# Nanobody variants against an Actinomycetes HTH gntR-type domain-containing protein

The binder covered a mostly helical surface near the N-terminus of an HTH gntR-type domain-containing protein from Actinomycetes, where hydrophobic side chains lay among acidic and basic ones. The sequence shown may be one domain of that protein.

Target: MVERTGRAGYLQIADDLRERIRTGEMAPGSPLPSTARLAETYEVSLGVVKMAVGILRTEGLVVGQQGKGVFVREGAAPEPSGTSEDPLTEIRAALREQSRRIERLEATVAELGGRSASAKK

Starting nanobody (VHH, 115 residues): QLQLVESGGGLVQAGGSMRLSCAASRNIFTYKVGWHRQAPGKQRELVAKIAINKIDYADSVKGRFTISRDNTKNTVYLQMNSLKVEDTAVYYCAAEDPLTGYTYWGQGTQVTVSS

Here is the predicted structure of the unmutated complex.
């Protein structure tokens, strides 16, 4: 019951994958492991993995390619403005910038609460 | 890269209690996290392990030690009750990355149980 008042397992998996994308461990354009592989490695159900990946897709961090799987979005890093031909691309870039600002703020808050615990490489 | 820092060790009398903490530099909820110990002249042994859906203990500590975690602090704990002189060791925190299989280790914290 305590874990139900905290973050659900799929949110924790989404956080883990988001962190790996943010730090560059999973580079833009690279594929995510399959849903089955992720379920095996995290020892959770396929449904939990699908929900976690769904969150990342909603946040614009990953995209699906029909018949090829799920990939880290090419524009996950800051993009030069003025090269976009698609208004949705501009909106998604802005959303990612806000997400990065939120991540920086979350890291700062974590550092204030426990310095060594929030450091990332 | 993940950094782990153990704390909470020290001197305690037999029969006493102590809680060790393992603070991580990032969220490790998805990692397979374990406490290991190494007494002088002995091999390092697993004491307790926690993963998303599983907790395991070595037979020698079952019923006396409890592993737990606080995801808001990126910290894993080992509560040690009914301590015995033979529990004296350096205790190490280890976290295995589920995607890579790589294991990160802390520097260790000394636990000394006196009679």
């Amino acid at each position: 019951m305590v874990e139900r008042t905290g973050r659900a397992g799929y949110l924790q998996i989404a956080d883990d994958l988001r962190e790996r994308i943010r730090t560059g461990e999973m580079a833009p354009g690279s594929p995510l492991p399959s849903t089955a592989r992720l379920a095996e490695t995290y020892e959770v159900s396929l449904g939990v993995v699908k929900m976690a990946v769904g969150i990342l897709r909603t946040e614009g961090l990953v995209v699906g390619q029909q018949g090829k799987g799920v990939f880290v979005r090419e524009g996950a890093a800051p993009e030069p403005s003025g090269t976009s031909e698609d208004p949705l691309t501009e909106i998604r870039a802005a959303l990612r910038e806000q997400s990065r600002r939120i991540e920086r703020l979350e890291a700062t808050v974590a550092e204030l609460g426990g310095r060594s615990a929030s450091a990332k490489k | 890269q993940l950094q782990l820092v153990e704390s909470g060790g020290g001197l305690v009398q037999a029969g006493g209690s102590m809680r060790l903490s393992c603070a991580a530099s990032r969220n490790i909820f998805t990692y397979k996290v374990g406490w290991h110990r190494q007494a002088p002249g002995k091999q390092r042994e697993l004491v307790a392990k926690i993963a998303i859906n599983k907790i395991d203990y070595a037979d020698s500590v079952k019923g006396r030690f409890t592993i737990s975690r606080d995801n808001t602090k990126n910290t894993v704990y080992l509560q040690m009750n009914s301590l015995k002189v033979e529990d004296t060791a350096v205790y190490y925190c280890a976290a295995e990355d589920p995607l890579t299989g790589y294991t990160y280790w802390g520097q260790g914290t000394q636990v000394t149980v006196s009679s």

Numbering is sequential along each chain rather than by an antibody scheme. Nothing was measured in the lab: all structures and outcomes were computed predictions.

At the start, CDR1 lay against target Q12, I13, D16 and Y42 and reached E43. CDR2 met target Y42, E43 and V44, while CDR3 met target R20 and Y42. Each variant was made from, and compared with, the best binder so far, called the incumbent.

Variant 1. K32->W/D97->W rendered the nanobody a far weaker binder in the prediction. Binder K32 had formed a salt bridge with target E43, and binder D97 another with target R20. With two bulky, neutral tryptophans in their place, the nanobody could not be placed reliably. Lost charge pairing was a plausible cause, though this variant could not separate the two edits.

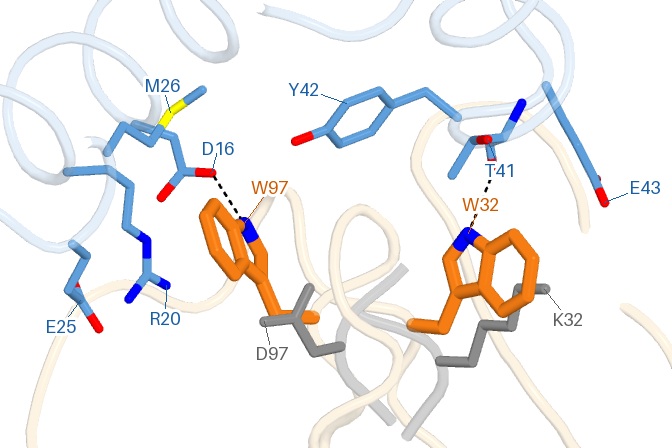
K32->W/D97->W near target R20, E25 and E43, with old side chains in gray, new ones in orange and target residues in blue. The close-ups each come from a single predicted structure, whose polar contacts are dashed; the text goes by what most predictions agree on, which may be fewer bonds.

Variant 2. Binding was modelled for I52->F, which neither helped nor hurt. In CDR2, isoleucine had rested against target Y42 and V44, whereas phenylalanine met I13 and V44. As the pose shifted, binder L99 reached target T41 and binder K32 lost its salt bridge to target E43. One set of contacts appeared to substitute for another.

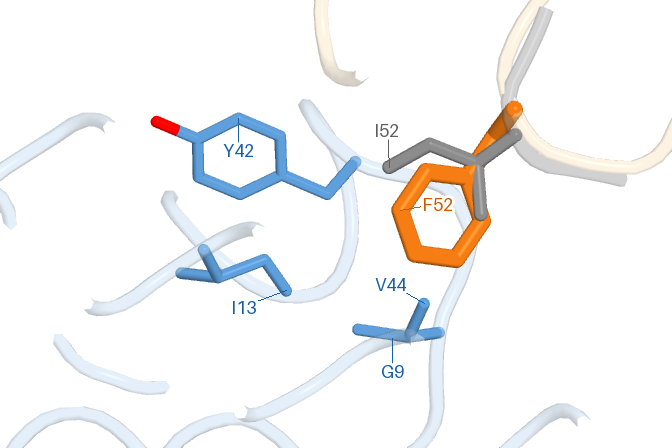
I52->F beside target I13, Y42 and V44, with the old binder superimposed on the new pose.

Variant 3. L99->E made predicted binding much weaker. This CDR3 leucine had packed against target R20 and Y42, and glutamate left no dependable pose. An acid might seem a good partner for arginine, but leucine had probably used the nonpolar stem of that side chain, where a charge would be costly to bury.

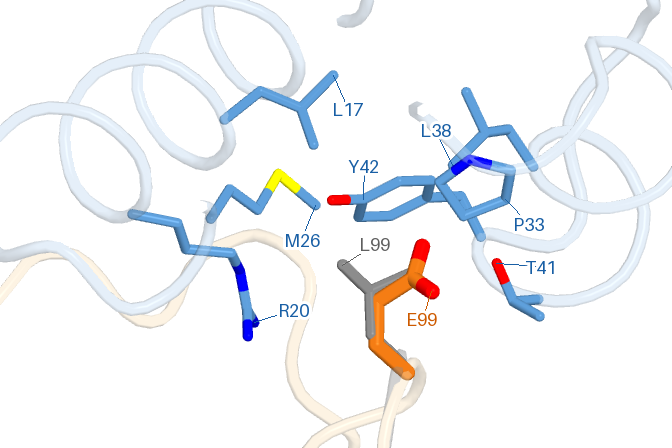
L99->E overlaid on the earlier pose, among target L17, R20, M26 and Y42.

Variant 4. L99->K rendered the binder far less potent in the prediction. The leucine contacts with target R20 and Y42 again gave way to an uncertain placement. Repulsion from target R20 may have contributed, but the failure of both charge signs suggested that the site disfavored charge itself.

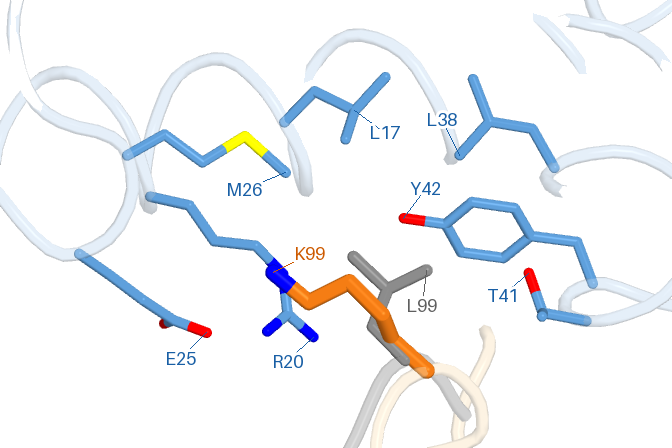
L99->K overlaid on the earlier pose, near target R20, E25 and Y42.

Variant 5. Binding was computed for Y31->H, which left it about the same. The CDR1 tyrosine had only grazed target D16 and R20, and histidine made no lasting contact. The pose shifted and binder R26 lost its salt bridge with target D16, so neither that pair nor the tyrosine seemed essential.

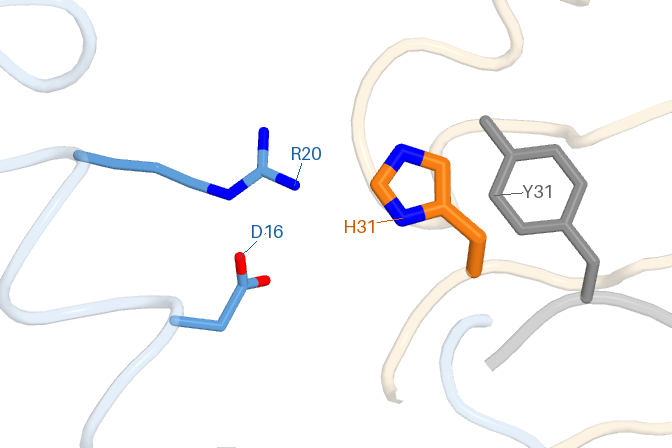
Y31->H with target D16 and R20.

Variant 6. D97->E made no real difference to predicted binding. The longer acid in CDR3 kept the salt bridge to target R20 and stayed near the like charge of target E25. In a shifted pose, target E43 gained a salt bridge from binder K49 and packing from binder A51, but also had acidic binder D56 nearby. Binder R26 and T30 lost contact with target D16 and I13, respectively. Either acid appeared to serve at position 97.

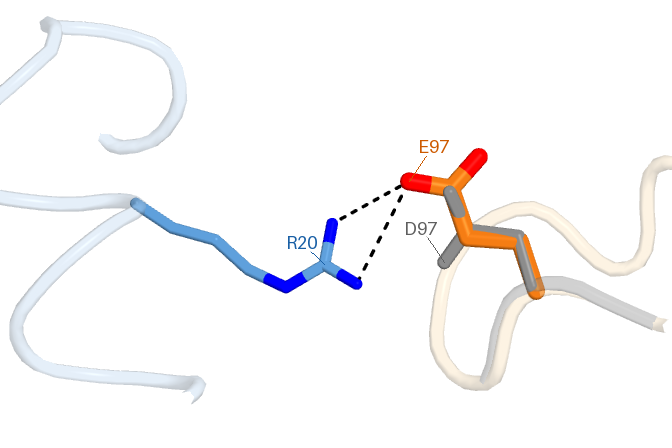
D97->E facing target R20, with the old binder superimposed on the new pose.

Variant 7. F29->L/L99->G rendered the binder neither more nor less potent, as modelled. Leucine at CDR1 position 29 lay against target Q12, as phenylalanine had. Glycine at 99 gave up the packing on target R20 and Y42 and merely brushed R20 and E25. The binder shifted, pairing its K49 with target E43 while shedding contacts to target D16, I13 and Y42. Unless the edit at 29 compensated, removing the side chain at 99 cost much less than charging it.

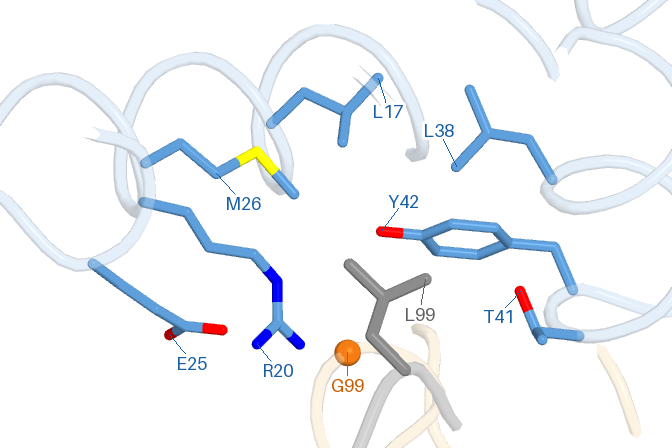
L99->G amid target R20, E25, M26 and Y42.

Variant 8. Binding was predicted for Y102->E, which brought neither gain nor loss. This CDR3 position had no consistent contact with the target before or after, although the pose moved. The new charge presumably stayed in solvent.

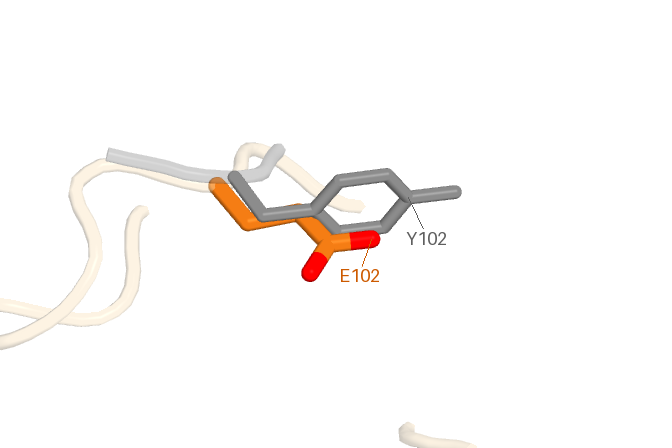
Y102->E, with no target residue near enough to draw.

Variant 9. I52->K left computed binding essentially unchanged. Hydrophobic packing on target Y42 and V44 was replaced by packing on target E43 and a hydrogen bond to its backbone. As with phenylalanine here, the pose shifted, binder L99 reached target T41, and the salt bridge from binder K32 to target E43 was lost. Position 52 seemed to accept quite different chemistries.

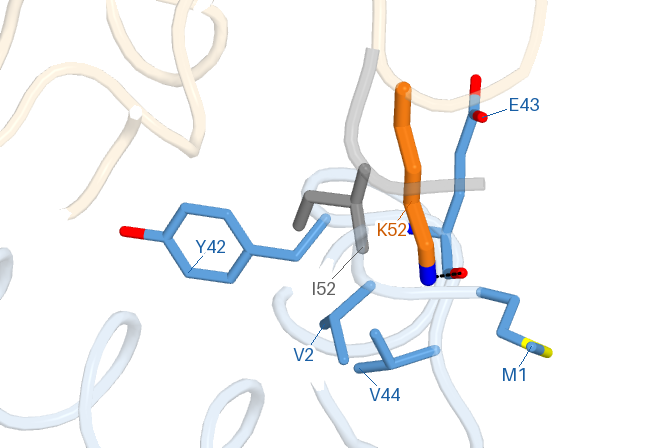
I52->K next to target Y42, E43 and V44.

Variant 10. D97->S rendered the binder much less potent by prediction. Serine could not replace the salt bridge from aspartate to target R20, and no trustworthy pose emerged. Since glutamate had been tolerated, the negative charge seemed to be what mattered, outweighing any repulsion from target E25.

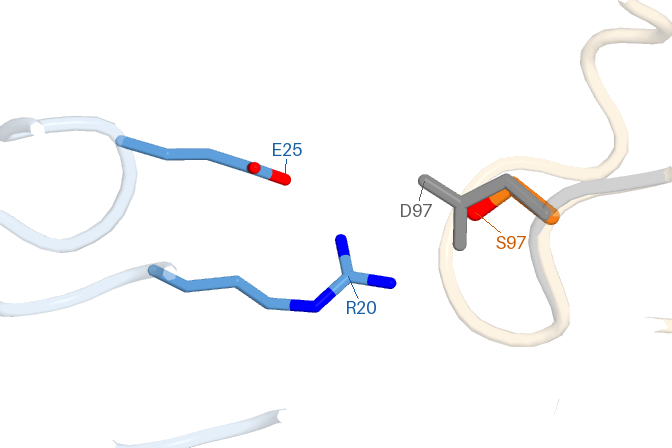
D97->S overlaid on the earlier pose, with target R20 and E25.

Variant 11. Binding was modelled for L99->D, which hurt it severely. Where leucine had leaned on target R20 and Y42, aspartate gave no well-defined complex. The two side chains are similar in size, which again pointed to charge as the problem.

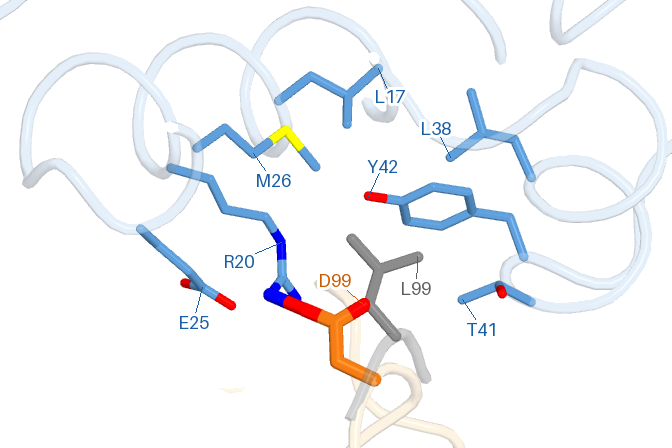
L99->D surrounded by target L17, R20, M26 and Y42.

Variant 12. F29->Y made predicted binding no different. Both rings packed against target Q12, and the added hydroxyl found no hydrogen-bond partner on the target.

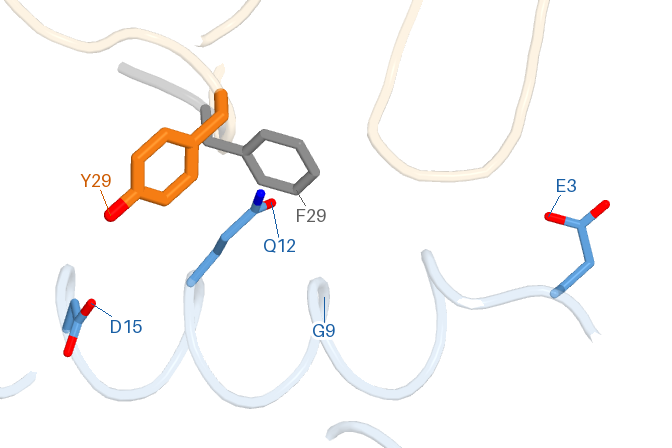
F29->Y near target G9, Q12 and D15.

Variant 13. I28->V rendered the binder neither stronger nor weaker in the computation. Neither side chain at this CDR1 position held a contact with the target, so trimming one carbon probably removed nothing the interface used. The starting design remained the incumbent.

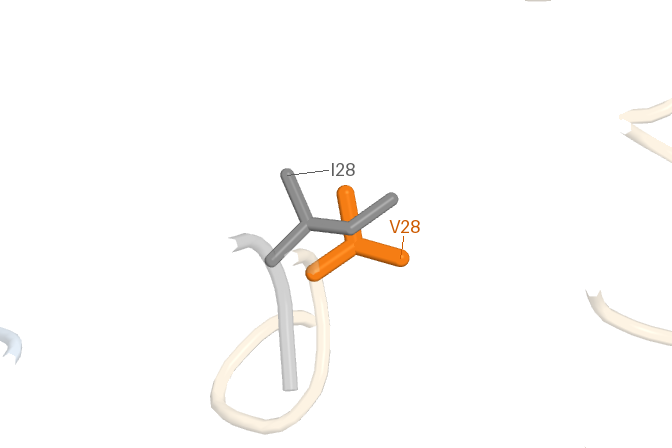
I28->V, with no target residue within drawing distance.

Variant 14. Binding was computed for K49->Y/K54->R, which helped it. Neither CDR2 lysine had engaged the target steadily. Now binder Y49 packed against target E43 and hydrogen-bonded to it, while binder R54 formed a salt bridge with the same glutamate. The shifted pose brought binder K32 onto target T41 and binder A51 onto target E43, and parted binder R26 from target D16. Surrounding the carboxylate with donors plausibly explained the gain, though neither edit was tested alone. Both were carried forward in the new incumbent.

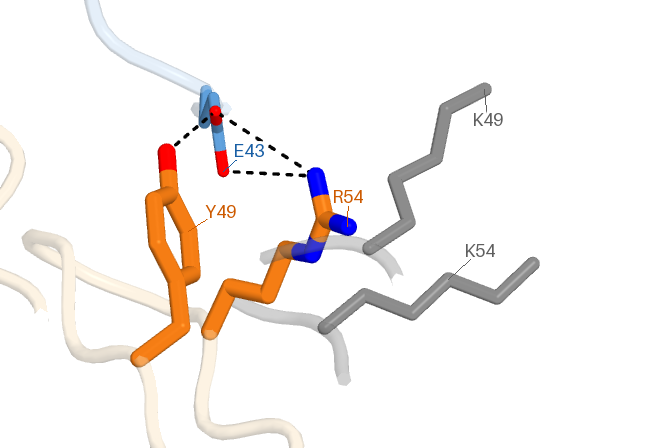
K49->Y/K54->R with target E43.

Variant 15. N53->Y made predicted binding stronger. In the incumbent, this CDR2 asparagine had rested on target V44. Tyrosine kept that contact and reached target G9, packing against it and hydrogen-bonding to its backbone. Glycine leaves its backbone accessible, which likely suited a long ring with a polar tip. As the pose adjusted, binder L99 traded target Y42 for M26 and P33, and binder D70 left target M1. This variant became the incumbent.

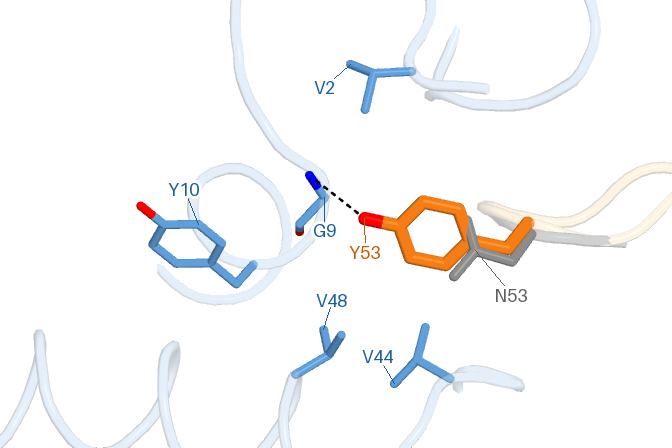
N53->Y near target G9, Y10 and V44, with the old binder superimposed on the new pose.

Variant 16. F29->I left the binder's expected potency about the same. Isoleucine took over the contact with target Q12 in a shifted pose, suggesting that this contact did not need an aromatic ring.

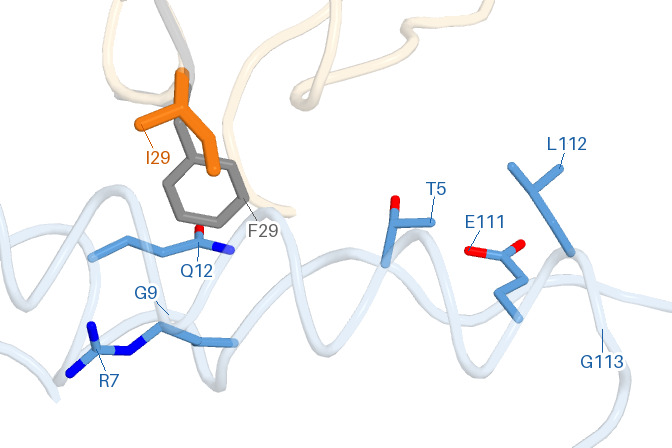
F29->I alongside target R7, G9 and Q12.

Variant 17. Binding was predicted for K32->H/Y53->N, which hurt it greatly. Histidine kept the hydrogen bond to the backbone of target T41 and the packing on target E43, but not the salt bridge. Asparagine lost the hold on target G9 and only skimmed T5, E43 and V44. Among other shifts, binder L99 left target M26 and P33, and binder P98 lost its backbone hydrogen bond to target T41. Undoing the favorable tyrosine probably contributed, but the share due to histidine was unresolved.

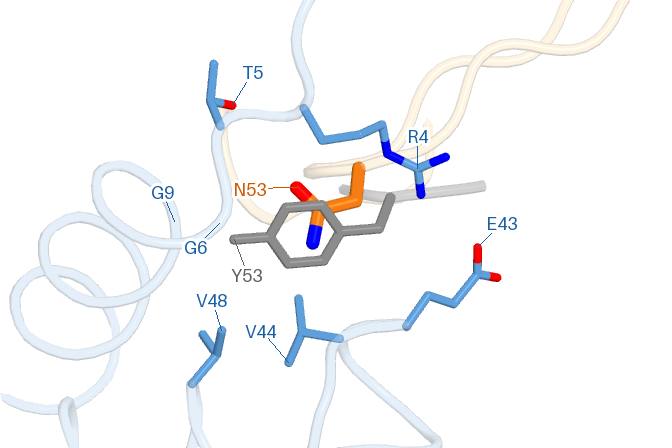
Y53->N near target T5, G9, E43 and V44.

Variant 18. P98->W made computed binding far weaker. The CDR3 proline had packed against target Y42 and made a backbone hydrogen bond to target T41. Tryptophan hydrogen-bonded to target D16 and Y42 and spread across L17, R20, P33, L38, T41 and Y42 in a shifted pose. These richer contacts did not explain the loss. Proline may have held the loop in a useful shape.

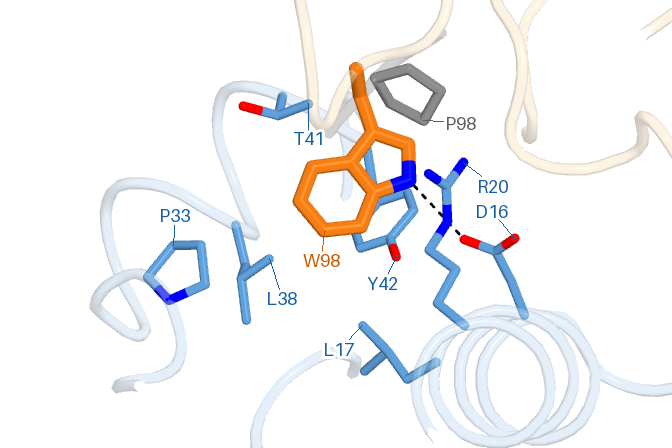
P98->W among target D16, R20, L38, T41 and Y42.

Variant 19. L99->I rendered the binder more potent in the prediction. Leucine had touched target L17, R20, M26 and P33; isoleucine kept L17, R20 and M26 and exchanged P33 for Y42. With the shift in pose, binder P98 settled against target T41, while binder K32 lost its salt bridge to target E43. Branching closer to the backbone may have fitted this largely nonpolar patch better. The edit was kept.

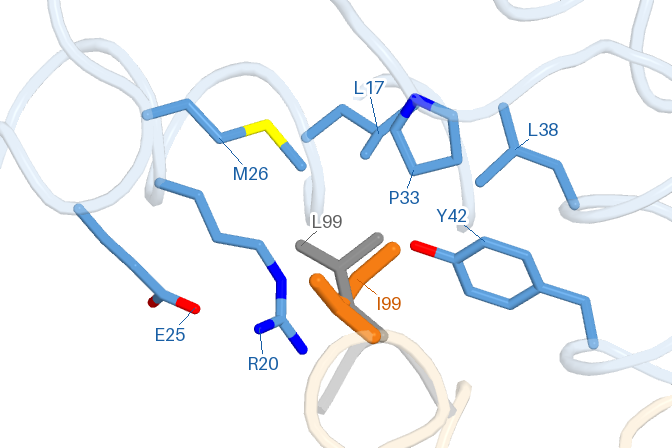
L99->I against target L17, R20, M26, P33 and Y42.

Variant 19 was the best design overall. It carried K49->Y/N53->Y/K54->R/L99->I, had a confidently modelled interface, and was predicted to bind far better than the start.

Final nanobody: QLQLVESGGGLVQAGGSMRLSCAASRNIFTYKVGWHRQAPGKQRELVAYIAIYRIDYADSVKGRFTISRDNTKNTVYLQMNSLKVEDTAVYYCAAEDPITGYTYWGQGTQVTVSS

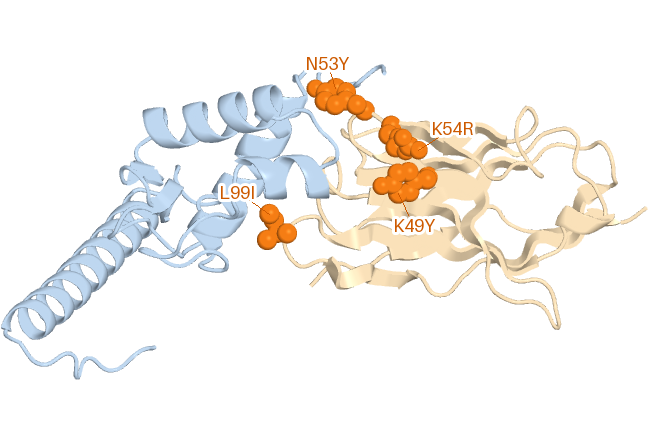
The whole final complex, with the target in pale blue, the binder in pale orange and side chains that differ from the start as orange spheres.

Against this target, the predictions favored a CDR3 with an acid at 97 to pair with target R20, proline at 98 against target T41 and Y42, and an uncharged residue at 99. Isoleucine did best there, on the patch formed by target L17, R20, M26 and Y42. In CDR2 they favored tyrosine at 53, spanning target G9 and V44, and the combination of Y49 and R54 near target E43, although only Y49 of that pair still held the glutamate in the final complex.

Further contacts came from binder T30 on target Q12, I13, D16 and Y42, binder K32 on target T41 and E43, and framework D70 and T72 on target R4, but none of these residues was edited alone. Binder positions 28, 29, 31, 52 and 102 tolerated the edits tried without gaining from them. The predictions argued against either charge at 99, loss of the acid at 97, tryptophan at 98, and giving up K32 and Y53 together.